# Recognizing a Charged Helical Surface on a Bacterial Regulator

A protein surface rich in charged side chains is already well served by water. A binder that covers it must compensate for the water it displaces, and where acids, bases and nonpolar groups lie side by side, each calls for a different partner. This problem faced an 84-residue minibinder directed at a bacterial anaerobic benzoate catabolism transcriptional regulator.

Target sequence: MESNILKTFGKNVRELRLSKGWSQEELARRCDLHRTYIGSIERHERNVSLINVELIAKALDVKICNLVED

Starting binder: QILSNASIEAIRAIRRNFRGMSKADARRFFEDLRARLQAQGVSSRSEILALITIGNIINLLAQDNPEKDETILEFIDDLIDLAQ

Backbone model:
């Protein structure tokens, strides 16, 4: 699935995760999500539910707007 | 591109051959890569993230723990993505 907002979200999640020095597994653990889900989100290969957007934002300690805007 | 094509291909070769490669040799490669990236001047977000990621790879390789191999490979994949 290719969309501008999913590409932006995936890029922002990856960059923030890497800035914290976290593996995909570490972020997944903090979100209580599976690593493969995090991987697919970062590669913008699947849609993401609003609930999961909130979980990821909280784990990364940012507001949702920081993840969905350029 | 933040790394040369030659560097990217060398990283890909390490990715493919990781299980058969000595951890010490891999560590020396990434230490040298970090030094070269720092010497070229680090200013972009991708360059900063690449340095952080290389540091994580080096630290995990230094642990010499097979349970960390998957995590190392994840960071190597992240580095390839940042470099392209």

The site ran along a target helix bearing K11, R14, E15, R17, L18 and S19, through a loop of G21, W22 and S23, to the helical residues Q24, E25, R35 and E42. The binder faced it with helices 3 and 4.

All structures and changes in binding described here were computed, not measured. Each variant was compared with its parent, the best design up to that point. Below, residues belong to the binder unless assigned to the target.

## 1. F75Q and L82A

Together, F75Q and L82A were predicted to make the design bind far worse. In the parent, F75 on helix 4 lay against target L18, W22 and S23, while L82 also touched target L18. The variant could not be placed reliably on the target. A polar amide and a small methyl group probably covered this patch poorly, although their effects were not separated. Neither edit was kept.

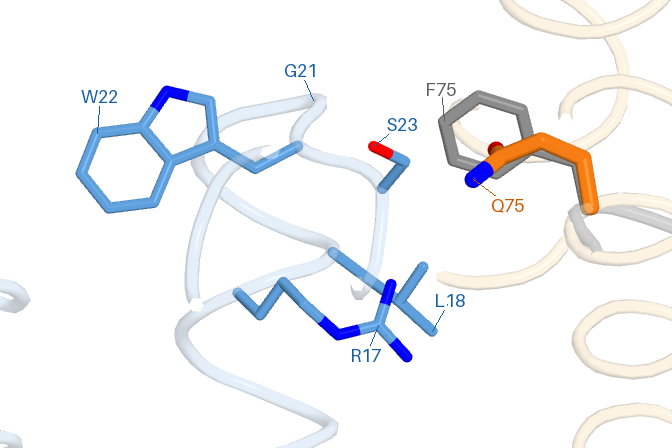
F75Q overlaid on the parent's pose near target L18, W22 and S23, with the old side chain gray, the new one orange and target residues blue. Each close-up shows one of several predicted models, with close polar atoms joined by dashes; the discussion ignores those that don't recur across predictions.

## 2. E74F and D78I

With E74F and D78I, the modelled complex seemed much more loosely bound. E74 had formed a salt bridge with target R35 and a hydrogen bond to the backbone of target Q24, while D78 had paired with target R14 and R17. No dependable binding geometry emerged. Hydrophobic replacements would have left these arginines without their counter-charges, a likely cost. The parent stood.

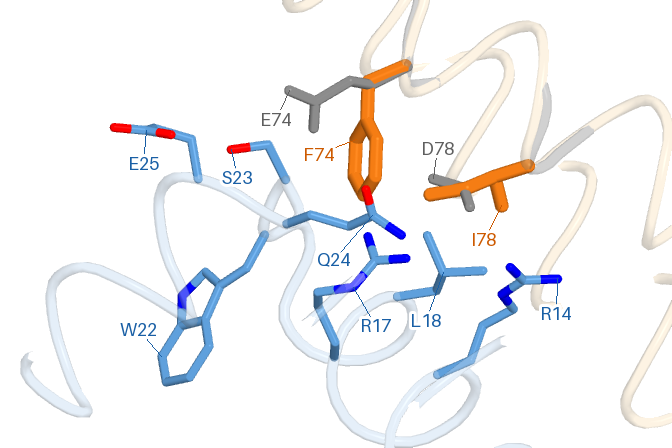
E74F and D78I overlaid on the parent's pose near target R14, R17, L18 and Q24.

## 3. E74D and D81E

The variant with E74D and D81E looked, in prediction, like a better binder than the parent. The shorter D74 kept the salt bridge to target R35 but gave up the hydrogen bond to the target Q24 backbone. The longer E81 still rested against target R14, without the salt bridge that D81 had made. These contacts did not explain the gain. Both edits were carried forward.

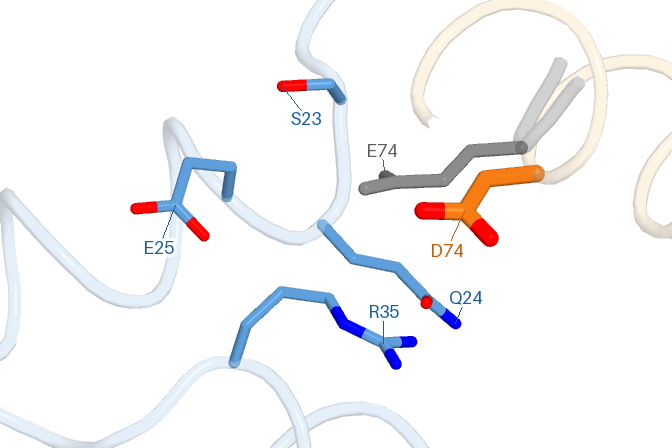
E74D beside target S23, Q24, E25 and R35.

## 4. D78E

For D78E, computed affinity declined steeply from that of the parent. Like the aspartate, E78 paired with target R14 and R17, touched target L18 and sat near the like charge of target E42. The losses appeared elsewhere: D74 parted from target R35, E81 from target R14, and L82 from target L18. Accommodating one extra methylene may have displaced helix 4, costing the neighbors their contacts. D78 was retained.

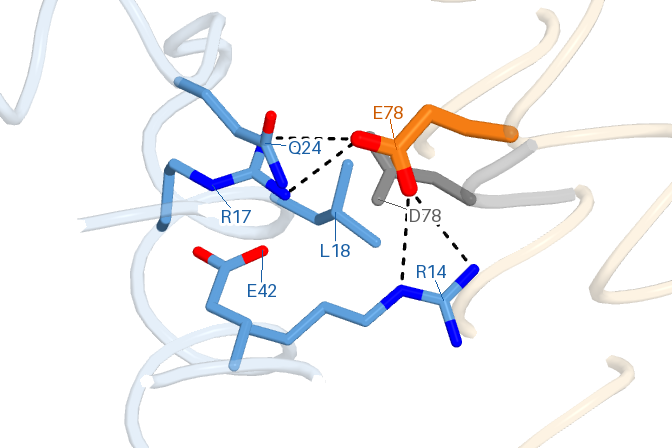
D78E among target R14, R17, L18 and E42.

## 5. D74H

Modelling suggested that, upon D74H, the binder gained affinity for the target. In place of the salt bridge with target R35, the histidine lay against that arginine and hydrogen-bonded to target E25. Nearby, T71 gained its own hydrogen bond to target E25. An imidazole offers both a flat face and polar nitrogens, so it plausibly suited this neighboring base and acid better than a carboxylate did. H74 entered the parent.

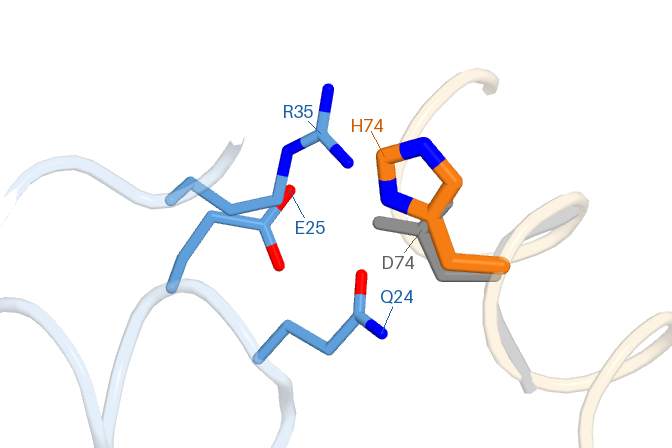
D74H beside target Q24, E25 and R35.

## 6. K23R

K23R was predicted to leave binding about the same. Neither lysine nor arginine at this helix 2 position made lasting contact with the target, and the exchange preserved the charge, so there was probably little for the interface to register. The edit was not adopted.

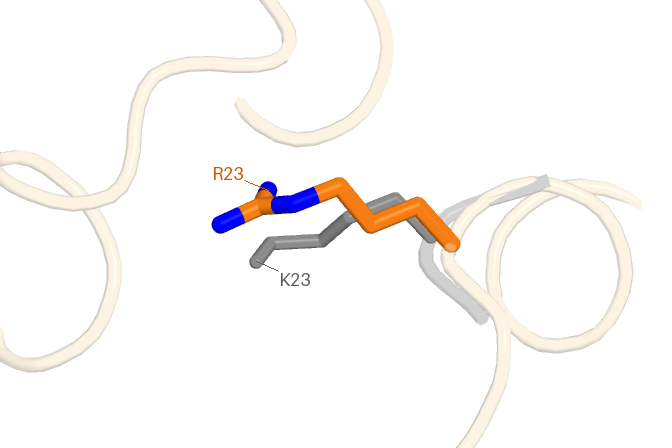
K23R, with no target residue near enough to be drawn.

## 7. L49K, E70D and F75V

With L49K, E70D and F75V, the predicted complex seemed far less tightly bound. L49 on helix 3 had nestled against target E15, L18 and S19, sharing target L18 with F75, while E70 had lain near the like-charged target E25. The variant's placement was too uncertain to assign contacts. Adding a charge and removing a ring around target L18 probably mattered more than shortening an acid, but no edit was isolated. All were discarded.

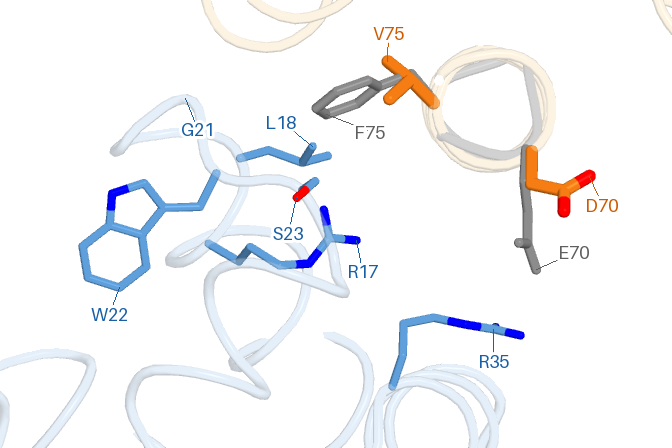
F75V and E70D overlaid on the parent's pose near target L18, W22, S23 and R35.

## 8. R45L and L82K

The variant with R45L and L82K was modelled as a much worse binder than the parent. R45 on helix 3 had formed a salt bridge with target E15, and L82 had leaned on target L18. No convincing arrangement of the complex was found. Either mismatch could have contributed, since leucine cannot form an ion pair and lysine brings charge to a nonpolar contact. The parent was unchanged.

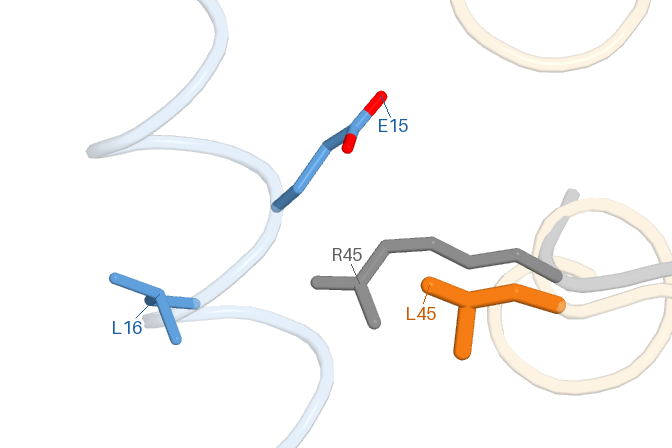
R45L overlaid on the parent's pose near target E15 and L16.

## 9. L49K and F75L

For L49K and F75L, expected affinity fell far below the parent's. Both original side chains had helped enclose target L18, and without them the binder had no well-defined position. Leucine kept position 75 hydrophobic, but that did not suffice alongside K49. Whether the lysine, the missing ring or both were responsible remained open, and neither edit was kept.

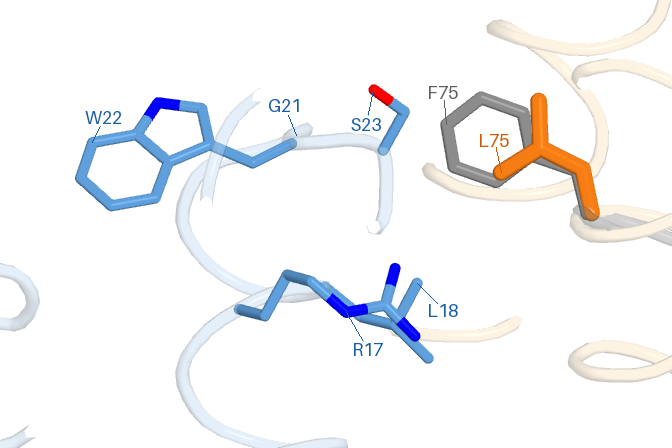
F75L overlaid on the parent's pose near target L18, G21, W22 and S23.

## 10. E81N

Calculation indicated that, upon E81N, the binder lost much of its affinity. E81 had lain along target R14, whereas the variant gave no trustworthy complex to inspect. Asparagine lacks both the reach of glutamate and the charge of the original aspartate, and so may have had little means of holding that arginine. E81 stayed in the parent.

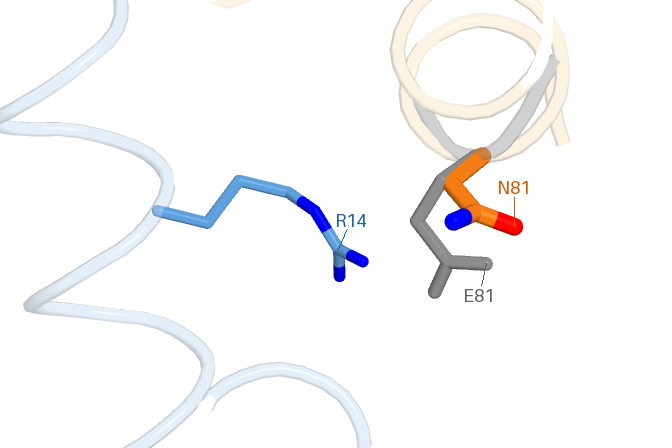
E81N overlaid on the parent's pose beside target R14.

## 11. T71S and D78E

T71S and D78E were predicted to weaken binding greatly. T71 had hydrogen-bonded to target E25, and D78 had bridged target R14 and R17; the new contacts could not be established. Serine preserves a hydroxyl, and D78E alone had caused a large decline in variant 4, so the longer acid was a sufficient explanation. Both edits were dropped.

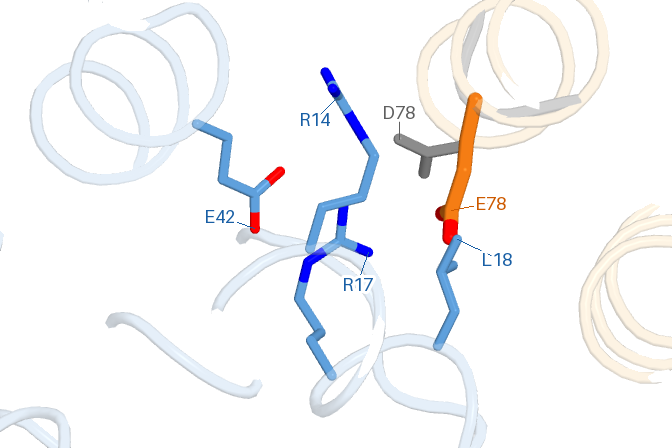
D78E overlaid on the parent's pose near target R14, R17, L18 and E42.

## 12. E9A, L49F and H74D

With E9A, L49F and H74D, the computed complex seemed more loosely bound. Position 9, on helix 1, had no persistent target contact in either form. F49 touched target E15 but no longer target L18 or S19. D74 recovered the salt bridge to target R35, while positions 71 and 74 lost their hydrogen bonds to target E25.

Elsewhere, L82 left target L18, and N56 lost a hydrogen bond to the backbone of target G21. R45 now hydrogen-bonded to target N12 and lay against the like-charged target K11. The bulky ring may have shifted helix 3, although undoing variant 5 could itself account for the decline. The parent remained.

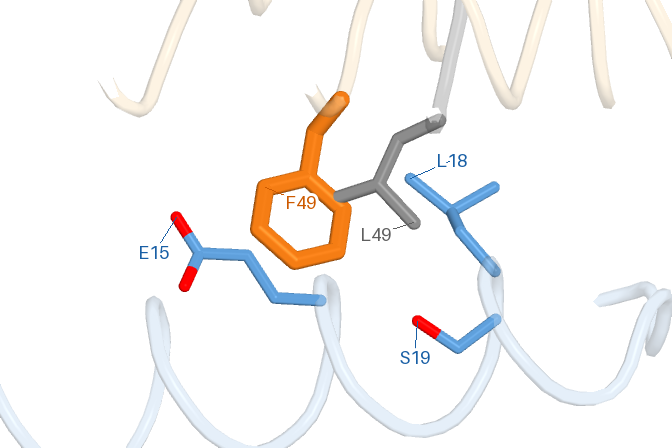
L49F beside target E15, L18 and S19.

## 13. N56T and L82N

The variant with N56T and L82N looked like a far poorer binder than the parent in the model. N56 had reached the backbone of target G21, and L82 had touched target L18. No reliable docked structure resulted. Threonine may have been too short for the hydrogen bond and asparagine too polar for the leucine contact, but their shares were unresolved. Neither was carried forward.

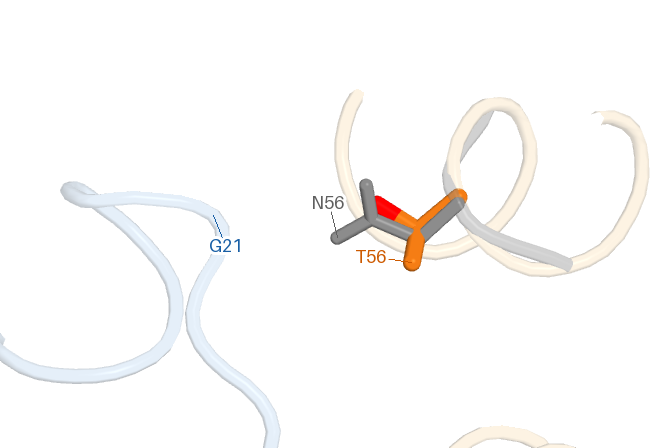
N56T overlaid on the parent's pose beside target G21.

## 14. A10E, I52R and E81W

For A10E, I52R and E81W, predicted affinity improved greatly over the parent's. I52 on helix 3 had only grazed target L18, S19 and G21, whereas R52 settled against target S19 and G21 and hydrogen-bonded to the target S19 backbone. E81 had touched only target R14, but W81 spread across target K11, R14, E15 and L18. Position 10 on helix 1 made no stable contact before or after.

Long charged side chains have hydrocarbon stems, which probably gave the broad indole a surface to rest on, while arginine had the reach to donate a hydrogen bond at the end of the target helix. Either change could have supplied much of the gain. All three edits passed into the parent.

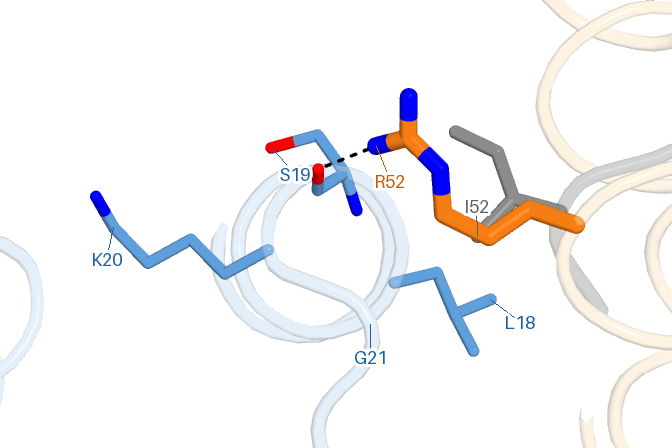
I52R beside target L18, S19, K20 and G21.

## 15. H74D, D78E and W81E

Modelling suggested that, upon H74D, D78E and W81E, the binder suffered a large loss of affinity. The parent had engaged target E25 and R35 through H74, target R14 and R17 through D78, and the target helix from K11 to L18 through W81. The variant's binding geometry was uncertain. Removing both rings probably compounded the cost of lengthening the acid between them. None of the edits was kept.

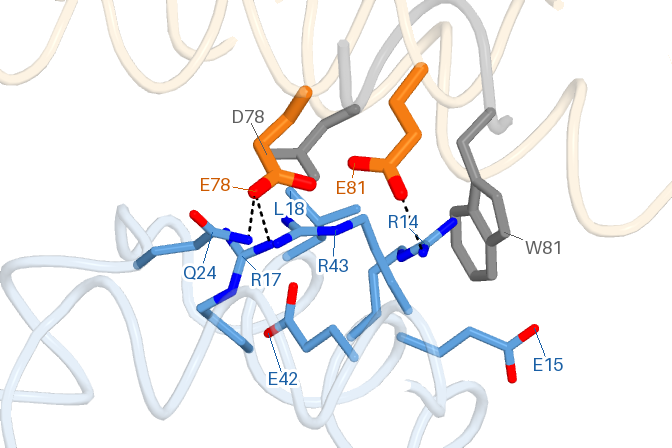
D78E and W81E near target R14, E15, R17, L18 and E42.

## 16. A24S, H74E and D78E

A24S, H74E and D78E were expected to make the design bind far worse. A24 on helix 2 had no regular target partner, and the variant's contacts could not be read with confidence. Glutamate at position 74 put an acid where histidine had hydrogen-bonded to target E25, but D78E, facing target R14 and R17, could have explained the decline alone. The parent was retained.

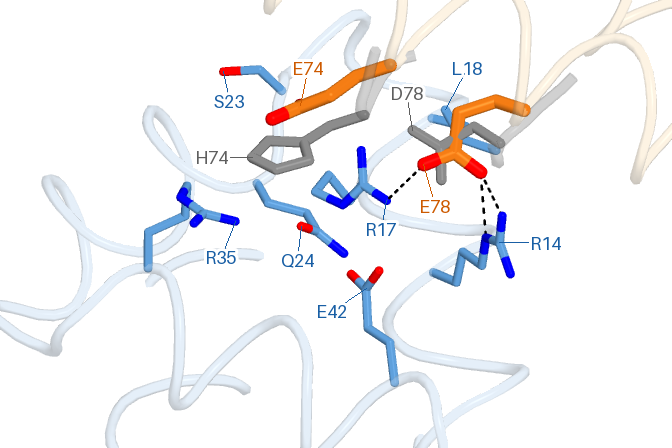
D78E and H74E near target R14, R17, Q24 and R35.

## 17. H74D and W81E

With H74D and W81E, the modelled complex seemed much more loosely held. D74 paired with target R35, but the hydrogen bonds from positions 71 and 74 to target E25 disappeared. E81 reached only target R14, giving up target K11, E15 and L18, and R52 slipped away from target G21. Because the exchange at position 74 alone had produced a smaller difference in variant 5, the size of this loss suggested a contribution from the tryptophan. Both edits were rejected.

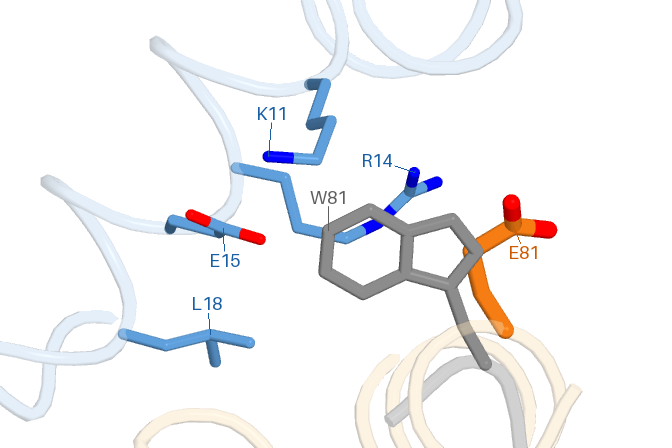
W81E beside target K11, R14, E15 and L18.

## 18. L51D, H74D and D78E

The variant with L51D, H74D and D78E was predicted to be a much weaker binder than the parent. It found no credible seat on the target. L51 had made no sustained target contact, so any effect of a charge there was probably indirect, perhaps through the packing of helix 3. The other edits removed the histidine beside target E25 and R35 and lengthened the acid at target R14 and R17, both already disfavored. The parent stood.

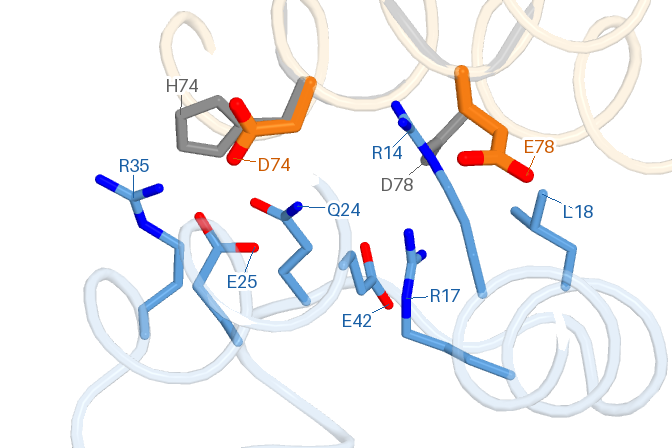
D78E and H74D overlaid on the parent's pose near target R14, R17, E25 and R35.

## The resulting design

The best design overall was variant 14, which differed from the start by A10E, I52R, E74H and D81W and was predicted to bind far better, through a confidently modelled interface.

Final binder: QILSNASIEEIRAIRRNFRGMSKADARRFFEDLRARLQAQGVSSRSEILALRTIGNIINLLAQDNPEKDETILHFIDDLIWLAQ

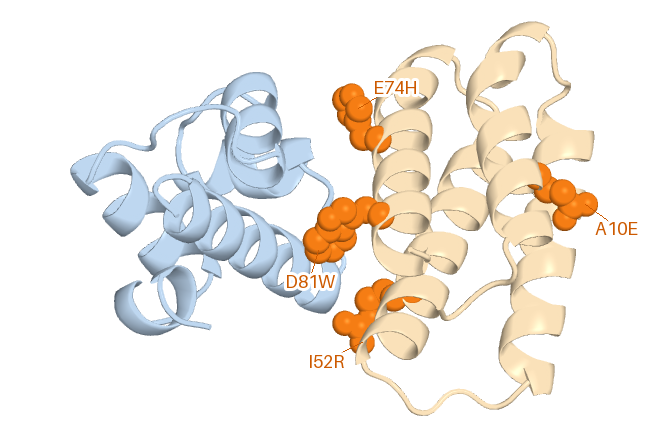
The whole final complex, with the target pale blue, the binder pale orange and side chains that differ from the start as orange spheres.

## What the target asked of a binder

The predictions favored a hydrophobic enclosure for target L18, built from L49, F75 and L82, with the F75 ring extending to target W22 and S23. Beside it they favored a short acid, D78, paired with target R14 and R17. At position 74, histidine was preferred to aspartate, lying against target R35 and joining the T71 hydroxyl in hydrogen bonding to target E25. A broad aromatic at position 81 and a long hydrogen-bond donor at position 52, reaching the target S19 backbone, were favored in combination.

The clearest things to avoid, each predicted to be costly alone, were glutamate at position 78 and asparagine at position 81. Polar or smaller replacements around target L18, and phenylalanine at position 49, were also disfavored, though tested only alongside other edits. On this charged surface, the predictions rewarded side chains of suitable length and shape more consistently than opposite charge alone.